Interviewer: An isoleucine flanked by glycines sits in a loop of our target, a bacterial zinc-binding protein, facing a 63-residue minibinder.

The target's sequence is: MTAAKRVVIVPCSGIGKTYGSVSREAAYDVTGDLRPDTTQLVPLSLLVLGDEPARAAIAGSQAITIDGCKLACATKMVKESGGEVARDYAVLDVYRRYKQFKPQGIAELNEGGQQLAQALAQEIAQDVDALTPTRLRAPSPIERGEKAGGQHG

The starting binder is: DDYIEELVIRVLKKGPHKRIEQLYLEYKYLKYMVNKLGGSKEEREDLKNFEKEFIKVLKRELQ

Folding the sequences together gives this model.
Amino acid sequence: MTAAKRVVIVPCSGIGKTYGSVSREAAYDVTGDLRPDTTQLVPLSLLVLGDEPARAAIAGSQAITIDGCKLACATKMVKESGGEVARDYAVLDVYRRYKQFKPQGIAELNEGGQQLAQALAQEIAQDVDALTPTRLRAPSPIERGEKAGGQHG
Amino acid sequence: DDYIEELVIRVLKKGPHKRIEQLYLEYKYLKYMVNKLGGSKEEREDLKNFEKEFIKVLKRELQ
């Protein structure tokens, strides 16, 4: 029996930059609210620091990256860490699709930035669903039981 | 310990705040990276600007 692997979400770590905050908020929404069972967050800073658990989470995994600039640092670091970039986002391109959501702020986004992050998170959630098609079929009793630690409870 | 850590601990004692935990963790790793491995003047300024806003957010949560 095979359990579905989590999709790894890697946001840009642009602390002090508005687009970095948009990327982090979108990643938090996906991993914390929209798809908490099928995703996990790996901070870019941990990959840069060579953190062993972060590297292990990336190696052999499918990742969705969110970069705050065209240098694509999250995308490059995932590839260097042995991960597969299934989708890559640039916050500038996302903003071009949602120009009504003008982001401002660095530690706390304004309303436009929150709305932009939410729109991005919804796009990412759809990508996650496409990358985990086993969630779309009825799970076997064994898969459900082992994943949940037993229905017997 | 540093002032931001003290504020974060106080906020989290009032109740769980997953977003504050996530921001603080990322801030700690980036601060370590910048201070130990070297950072540009722009990166150090970005970190200080984040700290200033983060303190305001933390103090608001404590009110």

How do they meet?

Designer: Every structure and outcome here is computed by a model, with nothing measured at the bench. The binder's second helix runs from target Glu25 and Tyr28 past that isoleucine, Ile15, to Leu49. Its third helix faces the target loops bearing Ile15, Lys17 and Ile106 through Glu108.

Interviewer: Is binding impaired by making K18R and L30W together?

Designer: Not at all; it's predicted to be enhanced. In the second helix, binder Lys18 only grazes target Gly32, whereas arginine hydrogen-bonds to its backbone and forms a salt bridge with target Asp33. Binder Trp30 keeps leucine's contact with target Ile15, and its larger ring also reaches Ser45 and Leu71. Either replacement could be responsible. Both enter the working design, the best so far, on which each new mutant is built.

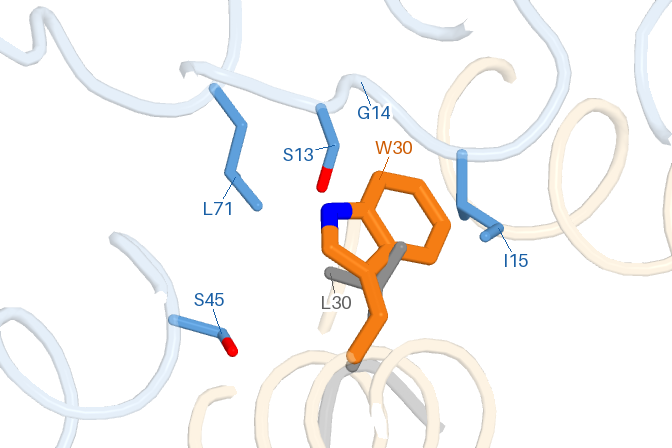
L30W near target Ile15, Ser45 and Leu71, with the old side chain gray, the new one orange and target residues blue. Throughout, dashed lines are the polar contacts of just the one model drawn; the description keeps to bonds found in a majority of the models.

Interviewer: I'm deciding whether to order the F50V mutant. Does it bind better or worse than the working design?

Designer: Far worse; predicted binding drops sharply. Binder Phe50, in the third helix, spans target Ile15 and Ala107, while valine reaches only Ile15. Binder Arg18 also loses its polar links to target Gly32 and Asp33. The ring probably braces the binder across separate target loops, so Phe50 stays.

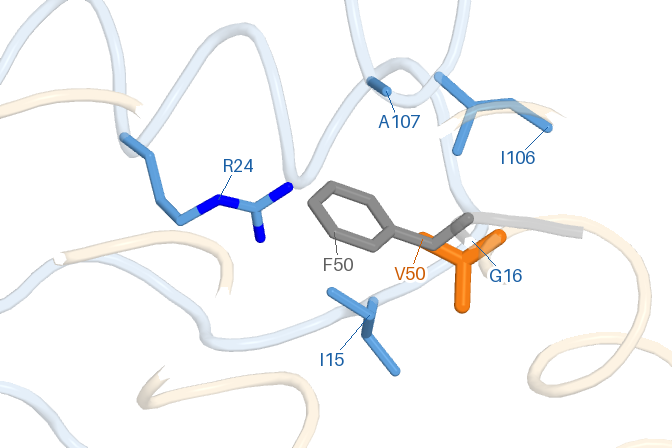
F50V among target Ile15, Gly16, Arg24, Ile106 and Ala107.

Interviewer: Should I expect E43K to boost binding?

Designer: No, expect no real change. Binder Glu43, in the third helix, rests against target Leu71, and lysine finds no lasting partner. A charged side chain against a leucine presumably contributes little, so little is lost. Glu43 remains.

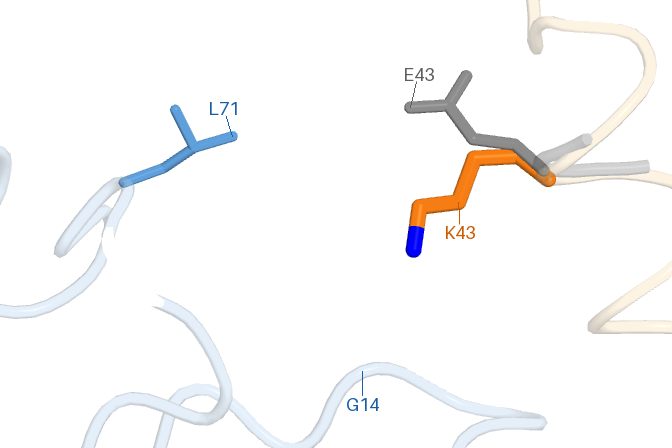
E43K beside target Gly14 and Leu71.

Interviewer: Is the Y29G mutant a stronger or weaker binder than the working design?

Designer: Much weaker, by prediction. Binder Tyr29 lays its ring against target Pro43 and Leu46, while glycine merely skims Ser45. Removing the side chain uncovers a nonpolar patch, and glycine's flexibility may also loosen the second helix. Tyr29 is kept.

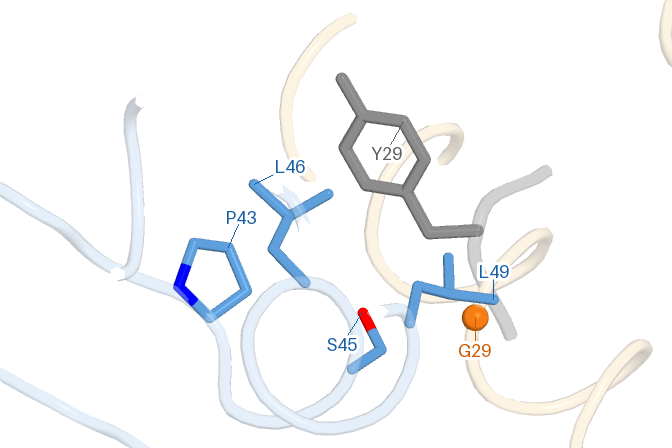
Y29G facing target Pro43, Ser45, Leu46 and Leu49.

Interviewer: What's the likely effect of F54H?

Designer: Likely a loss in binding. Phenylalanine and histidine both make only glancing contact with target Ala107, so the contacts don't explain it. Perhaps the more polar ring supports the binder's third helix less well. Phe54 stays.

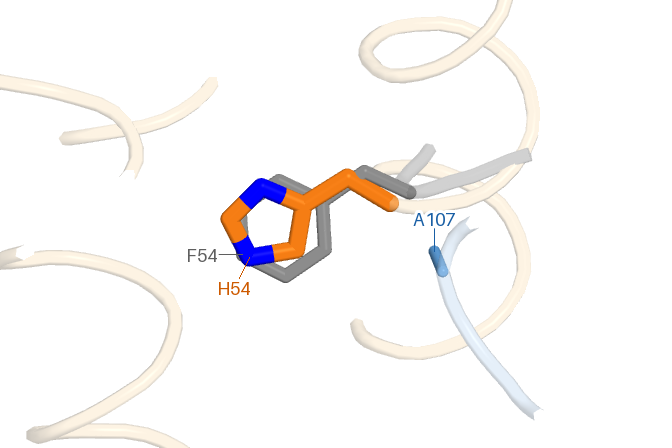
F54H next to target Ala107.

Interviewer: Does L23D impair binding?

Designer: No, modelled binding is enhanced. Binder Leu23, in the second helix, simply leans on target Arg24. Aspartate forms a salt bridge with that arginine and hydrogen-bonds to target Tyr28, which suggests that this charged, polar spot suits a carboxylate better than a hydrocarbon. Nearby, binder Arg18 trades its bonds to target Gly32 and Asp33 for hydrogen bonds to Tyr28 and Thr31, and binder Arg19 picks up Asp33. L23D joins the working design.

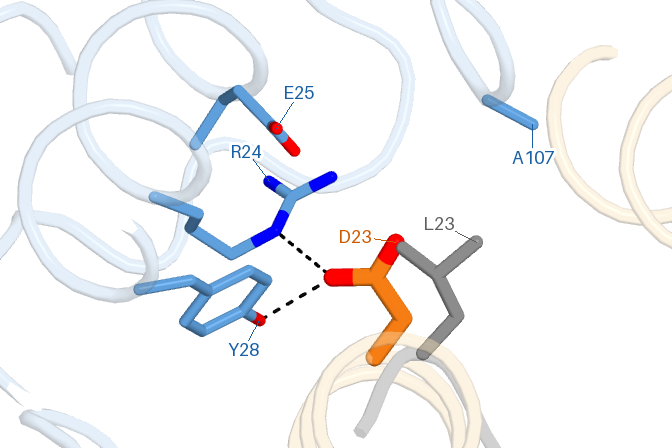
L23D with target Arg24, Glu25, Tyr28 and Ala107.

Interviewer: Suppose I order W30F. Does it bind better or worse than the working design?

Designer: Better; predicted binding improves. Either ring at binder position 30 lies against target Ile15, and no new contact accounts for the gain. In this background Trp30 no longer engages target Ser45 or Leu71, so the smaller ring may simply fit more easily. Phe30 is carried forward.

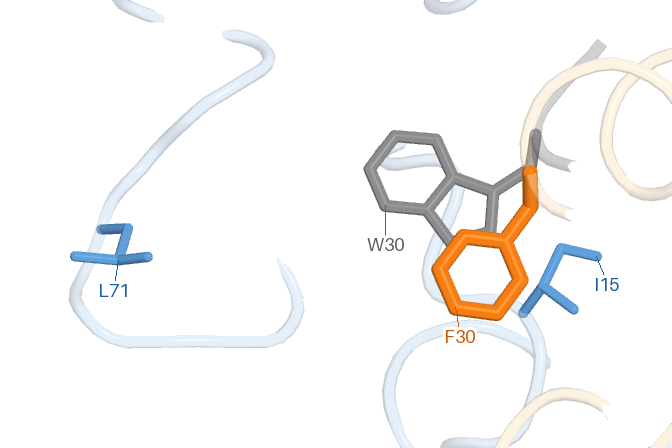
W30F beside target Ile15 and Leu71.

Interviewer: Should I expect a boost from Q22F with F54R?

Designer: No, expect about the same binding. Binder Gln22 touches target Tyr28 and Leu41, and phenylalanine extends that to Pro11, Arg24, Val42 and Pro43. Binder Arg54 retains Phe54's contact with target Ala107 and adds a hydrogen bond to its backbone. However, binder Asp23 loses a backbone hydrogen bond with target Tyr28. Gains and costs may cancel, and neither replacement is kept.

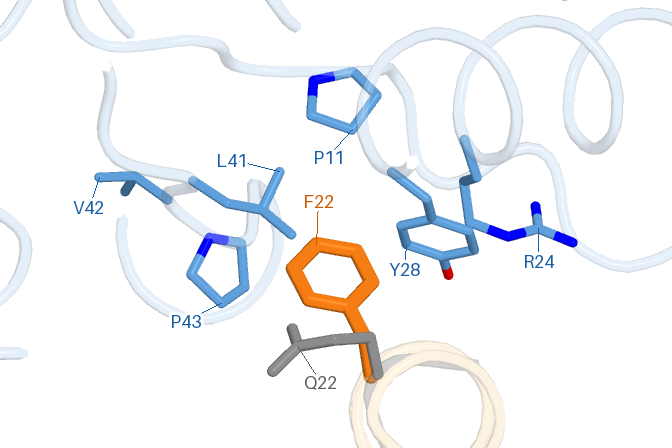
Q22F among target Pro11, Arg24, Tyr28, Leu41, Val42 and Pro43.

Interviewer: Is Y32L stronger or weaker than the working design?

Designer: Stronger, the model predicts. Binder Tyr32 has no settled contact with the target, whereas leucine nestles against target Leu49. A compact, nonpolar side chain that favors helices plausibly suits this spot. Along the same helix, binder Glu26 exchanges target Ser13 for Tyr28 and Pro43, so the effect may not be wholly local. Leu32 enters the working design.

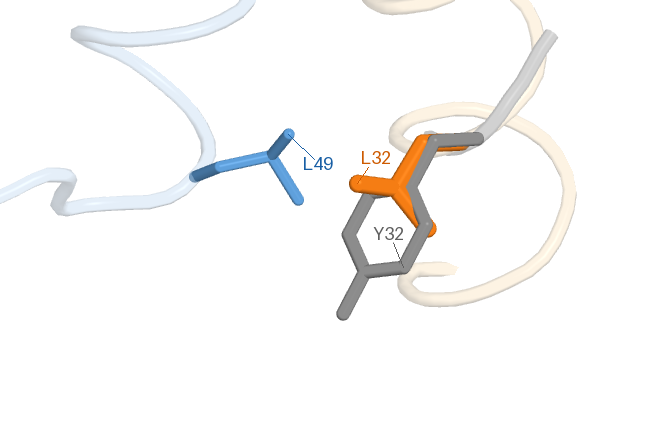
Y32L near target Leu49, with the old binder laid onto the new pose.

Interviewer: What's the likely effect of F30Y plus N49S?

Designer: Likely no real change in computed binding. Binder Tyr30 meets target Ser13 and Ile15 just as phenylalanine does, so the added hydroxyl appears tolerated. At binder position 49, asparagine and serine both only brush target Ile106. The working design takes neither.

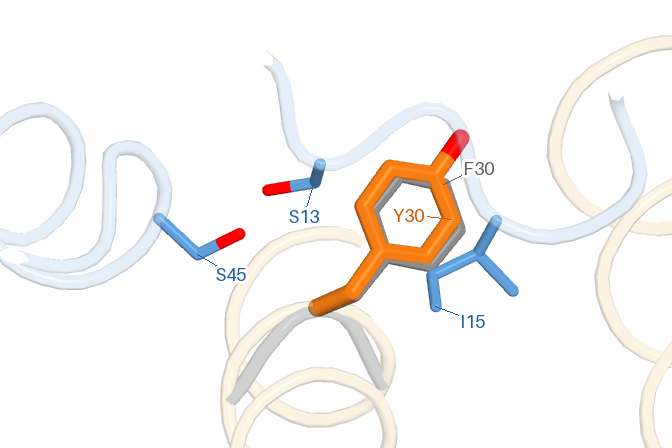
F30Y alongside target Ser13, Ile15 and Ser45.

Interviewer: Is binding impaired by R19D with Y29M?

Designer: Yes, it's predicted to be severely impaired. Binder Arg19 forms a salt bridge with target Glu25 and lies along Tyr28; aspartate gives up both and puts a negative charge beside that glutamate. Binder Met29 preserves tyrosine's contacts with target Pro43 and Leu46, though without a flat ring. Repulsion is a plausible cause, but this mutant can't separate the replacements. Both are left out.

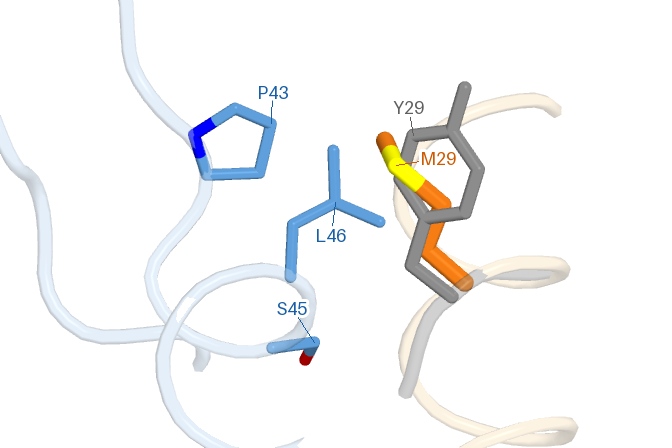
Y29M facing target Pro43, Ser45 and Leu46.

Interviewer: I'm considering ordering N49Q. Does it bind better or worse?

Designer: Neither; the prediction is about the same. Glutamine's extra length turns binder Asn49's faint touch on target Ile106 into a fuller contact, apparently too peripheral to matter. Asn49 remains.

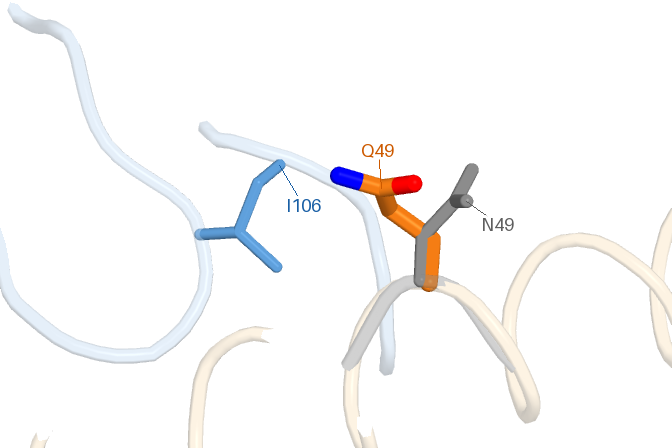
N49Q next to target Ile106.

Interviewer: Should I expect E21K and L32E together to boost binding?

Designer: No, expect it to hold level. Binder position 21 has no persistent target partner with either charge. Binder Glu32 still meets target Leu49 as leucine does, perhaps through the hydrocarbon stem of its side chain. That hints that reaching Leu49 matters more than being strictly nonpolar. Neither replacement is adopted.

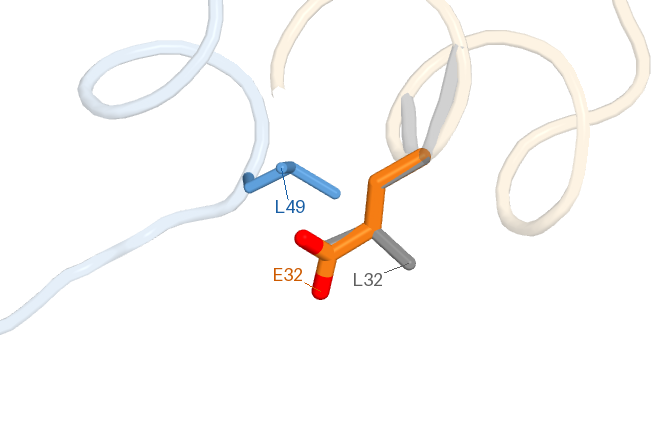
L32E beside target Leu49.

Interviewer: Is the R18K mutant stronger or weaker than the working design?

Designer: Neither; it's predicted to be on par. Restoring the binder's lysine gives up arginine's contact with target Gly32 but keeps the salt bridge to Asp33, so a positive charge seems sufficient. This suggests L30W supplied the earlier paired gain, although the background has since changed. Arg18 stays.

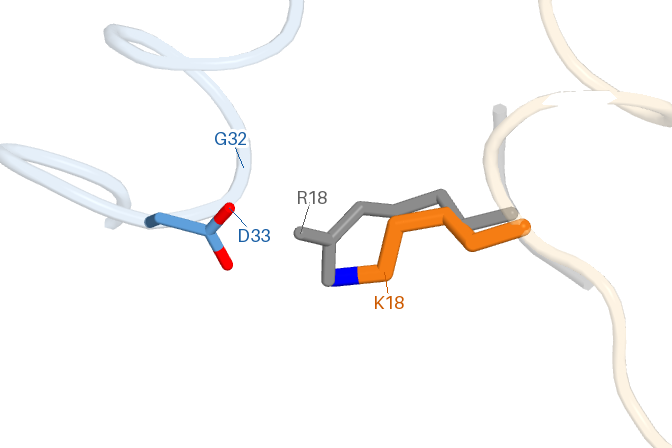
R18K near target Gly32 and Asp33.

Interviewer: What is Y27R likely to do?

Designer: Likely nothing much to predicted binding. Tyrosine and arginine at binder position 27 both hover at the edge of target Ile15. With such different side chains faring alike, the position probably contributes little. Tyr27 is retained.

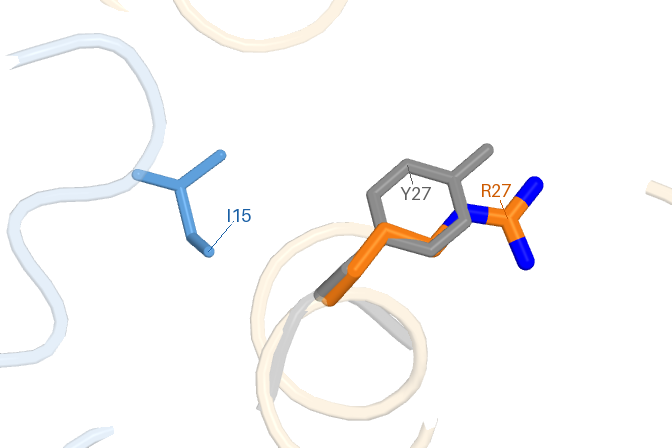
Y27R near target Ile15.

Interviewer: Is binding impaired by F50L with V57K?

Designer: Yes, heavily, according to the model. Binder Leu50 still touches target Ile15 and Ala107 but loses phenylalanine's contact with Ile106. Binder Val57 scarcely reaches target Ala107 and Glu108, while lysine hydrogen-bonds to the Ala107 backbone. The whole binder shifts, and its Glu26 leaves target Tyr28 and Pro43. Given F50V, losing the ring is a reasonable suspect, though Lys57 may contribute. Neither is kept.

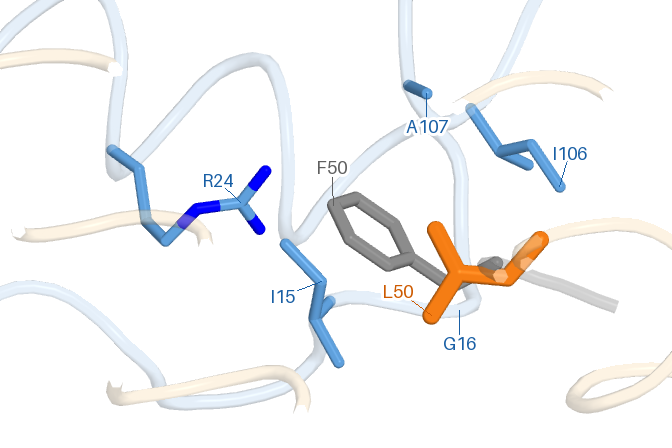
F50L among target Ile15, Gly16, Arg24, Ile106 and Ala107.

Interviewer: Which design ranks best overall?

Designer: The one carrying K18R, L23D, L30F and Y32L relative to the start. Its predicted binding is far better than the starting binder's, and its interface is modelled with confidence.

Its sequence is: DDYIEELVIRVLKKGPHRRIEQDYLEYKYFKLMVNKLGGSKEEREDLKNFEKEFIKVLKRELQ

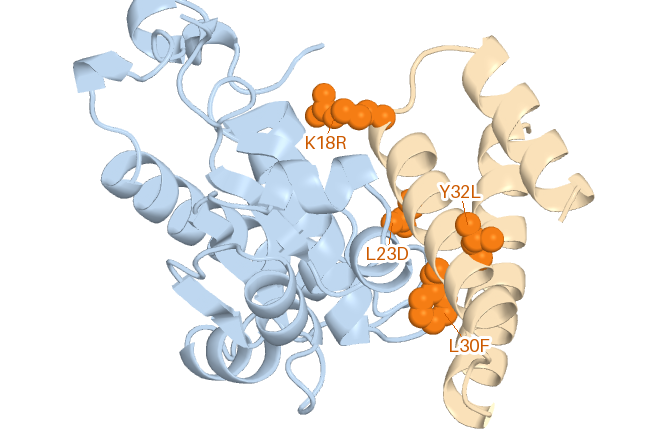
The whole final complex, with the target pale blue, the binder pale orange and side chains that differ from the start as orange spheres.

Interviewer: So what does this target want from a binder?

Designer: The predictions favor aromatic rings over the target's nonpolar patches. Binder Phe50 bridges target Ile15, Ile106 and Ala107, and binder Tyr29 covers target Pro43 and Leu46. At binder position 30, against target Ile15, phenylalanine does better than tryptophan, and tyrosine appears acceptable. Binder position 32 benefits from a side chain that meets target Leu49, as leucine does.

Around these, the predictions favor complementary charges: aspartate at binder position 23 for target Arg24 and its neighbor Tyr28, probably arginine at 19 for target Glu25, and either arginine or lysine at 18 for target Asp33. Binder positions 27, 43 and 49 tolerate the replacements tried, and extra contacts alone don't promise a gain. They argue against shrinking binder Phe50, stripping the side chain from Tyr29, putting histidine at position 54 and, less certainly, placing an acid at position 19.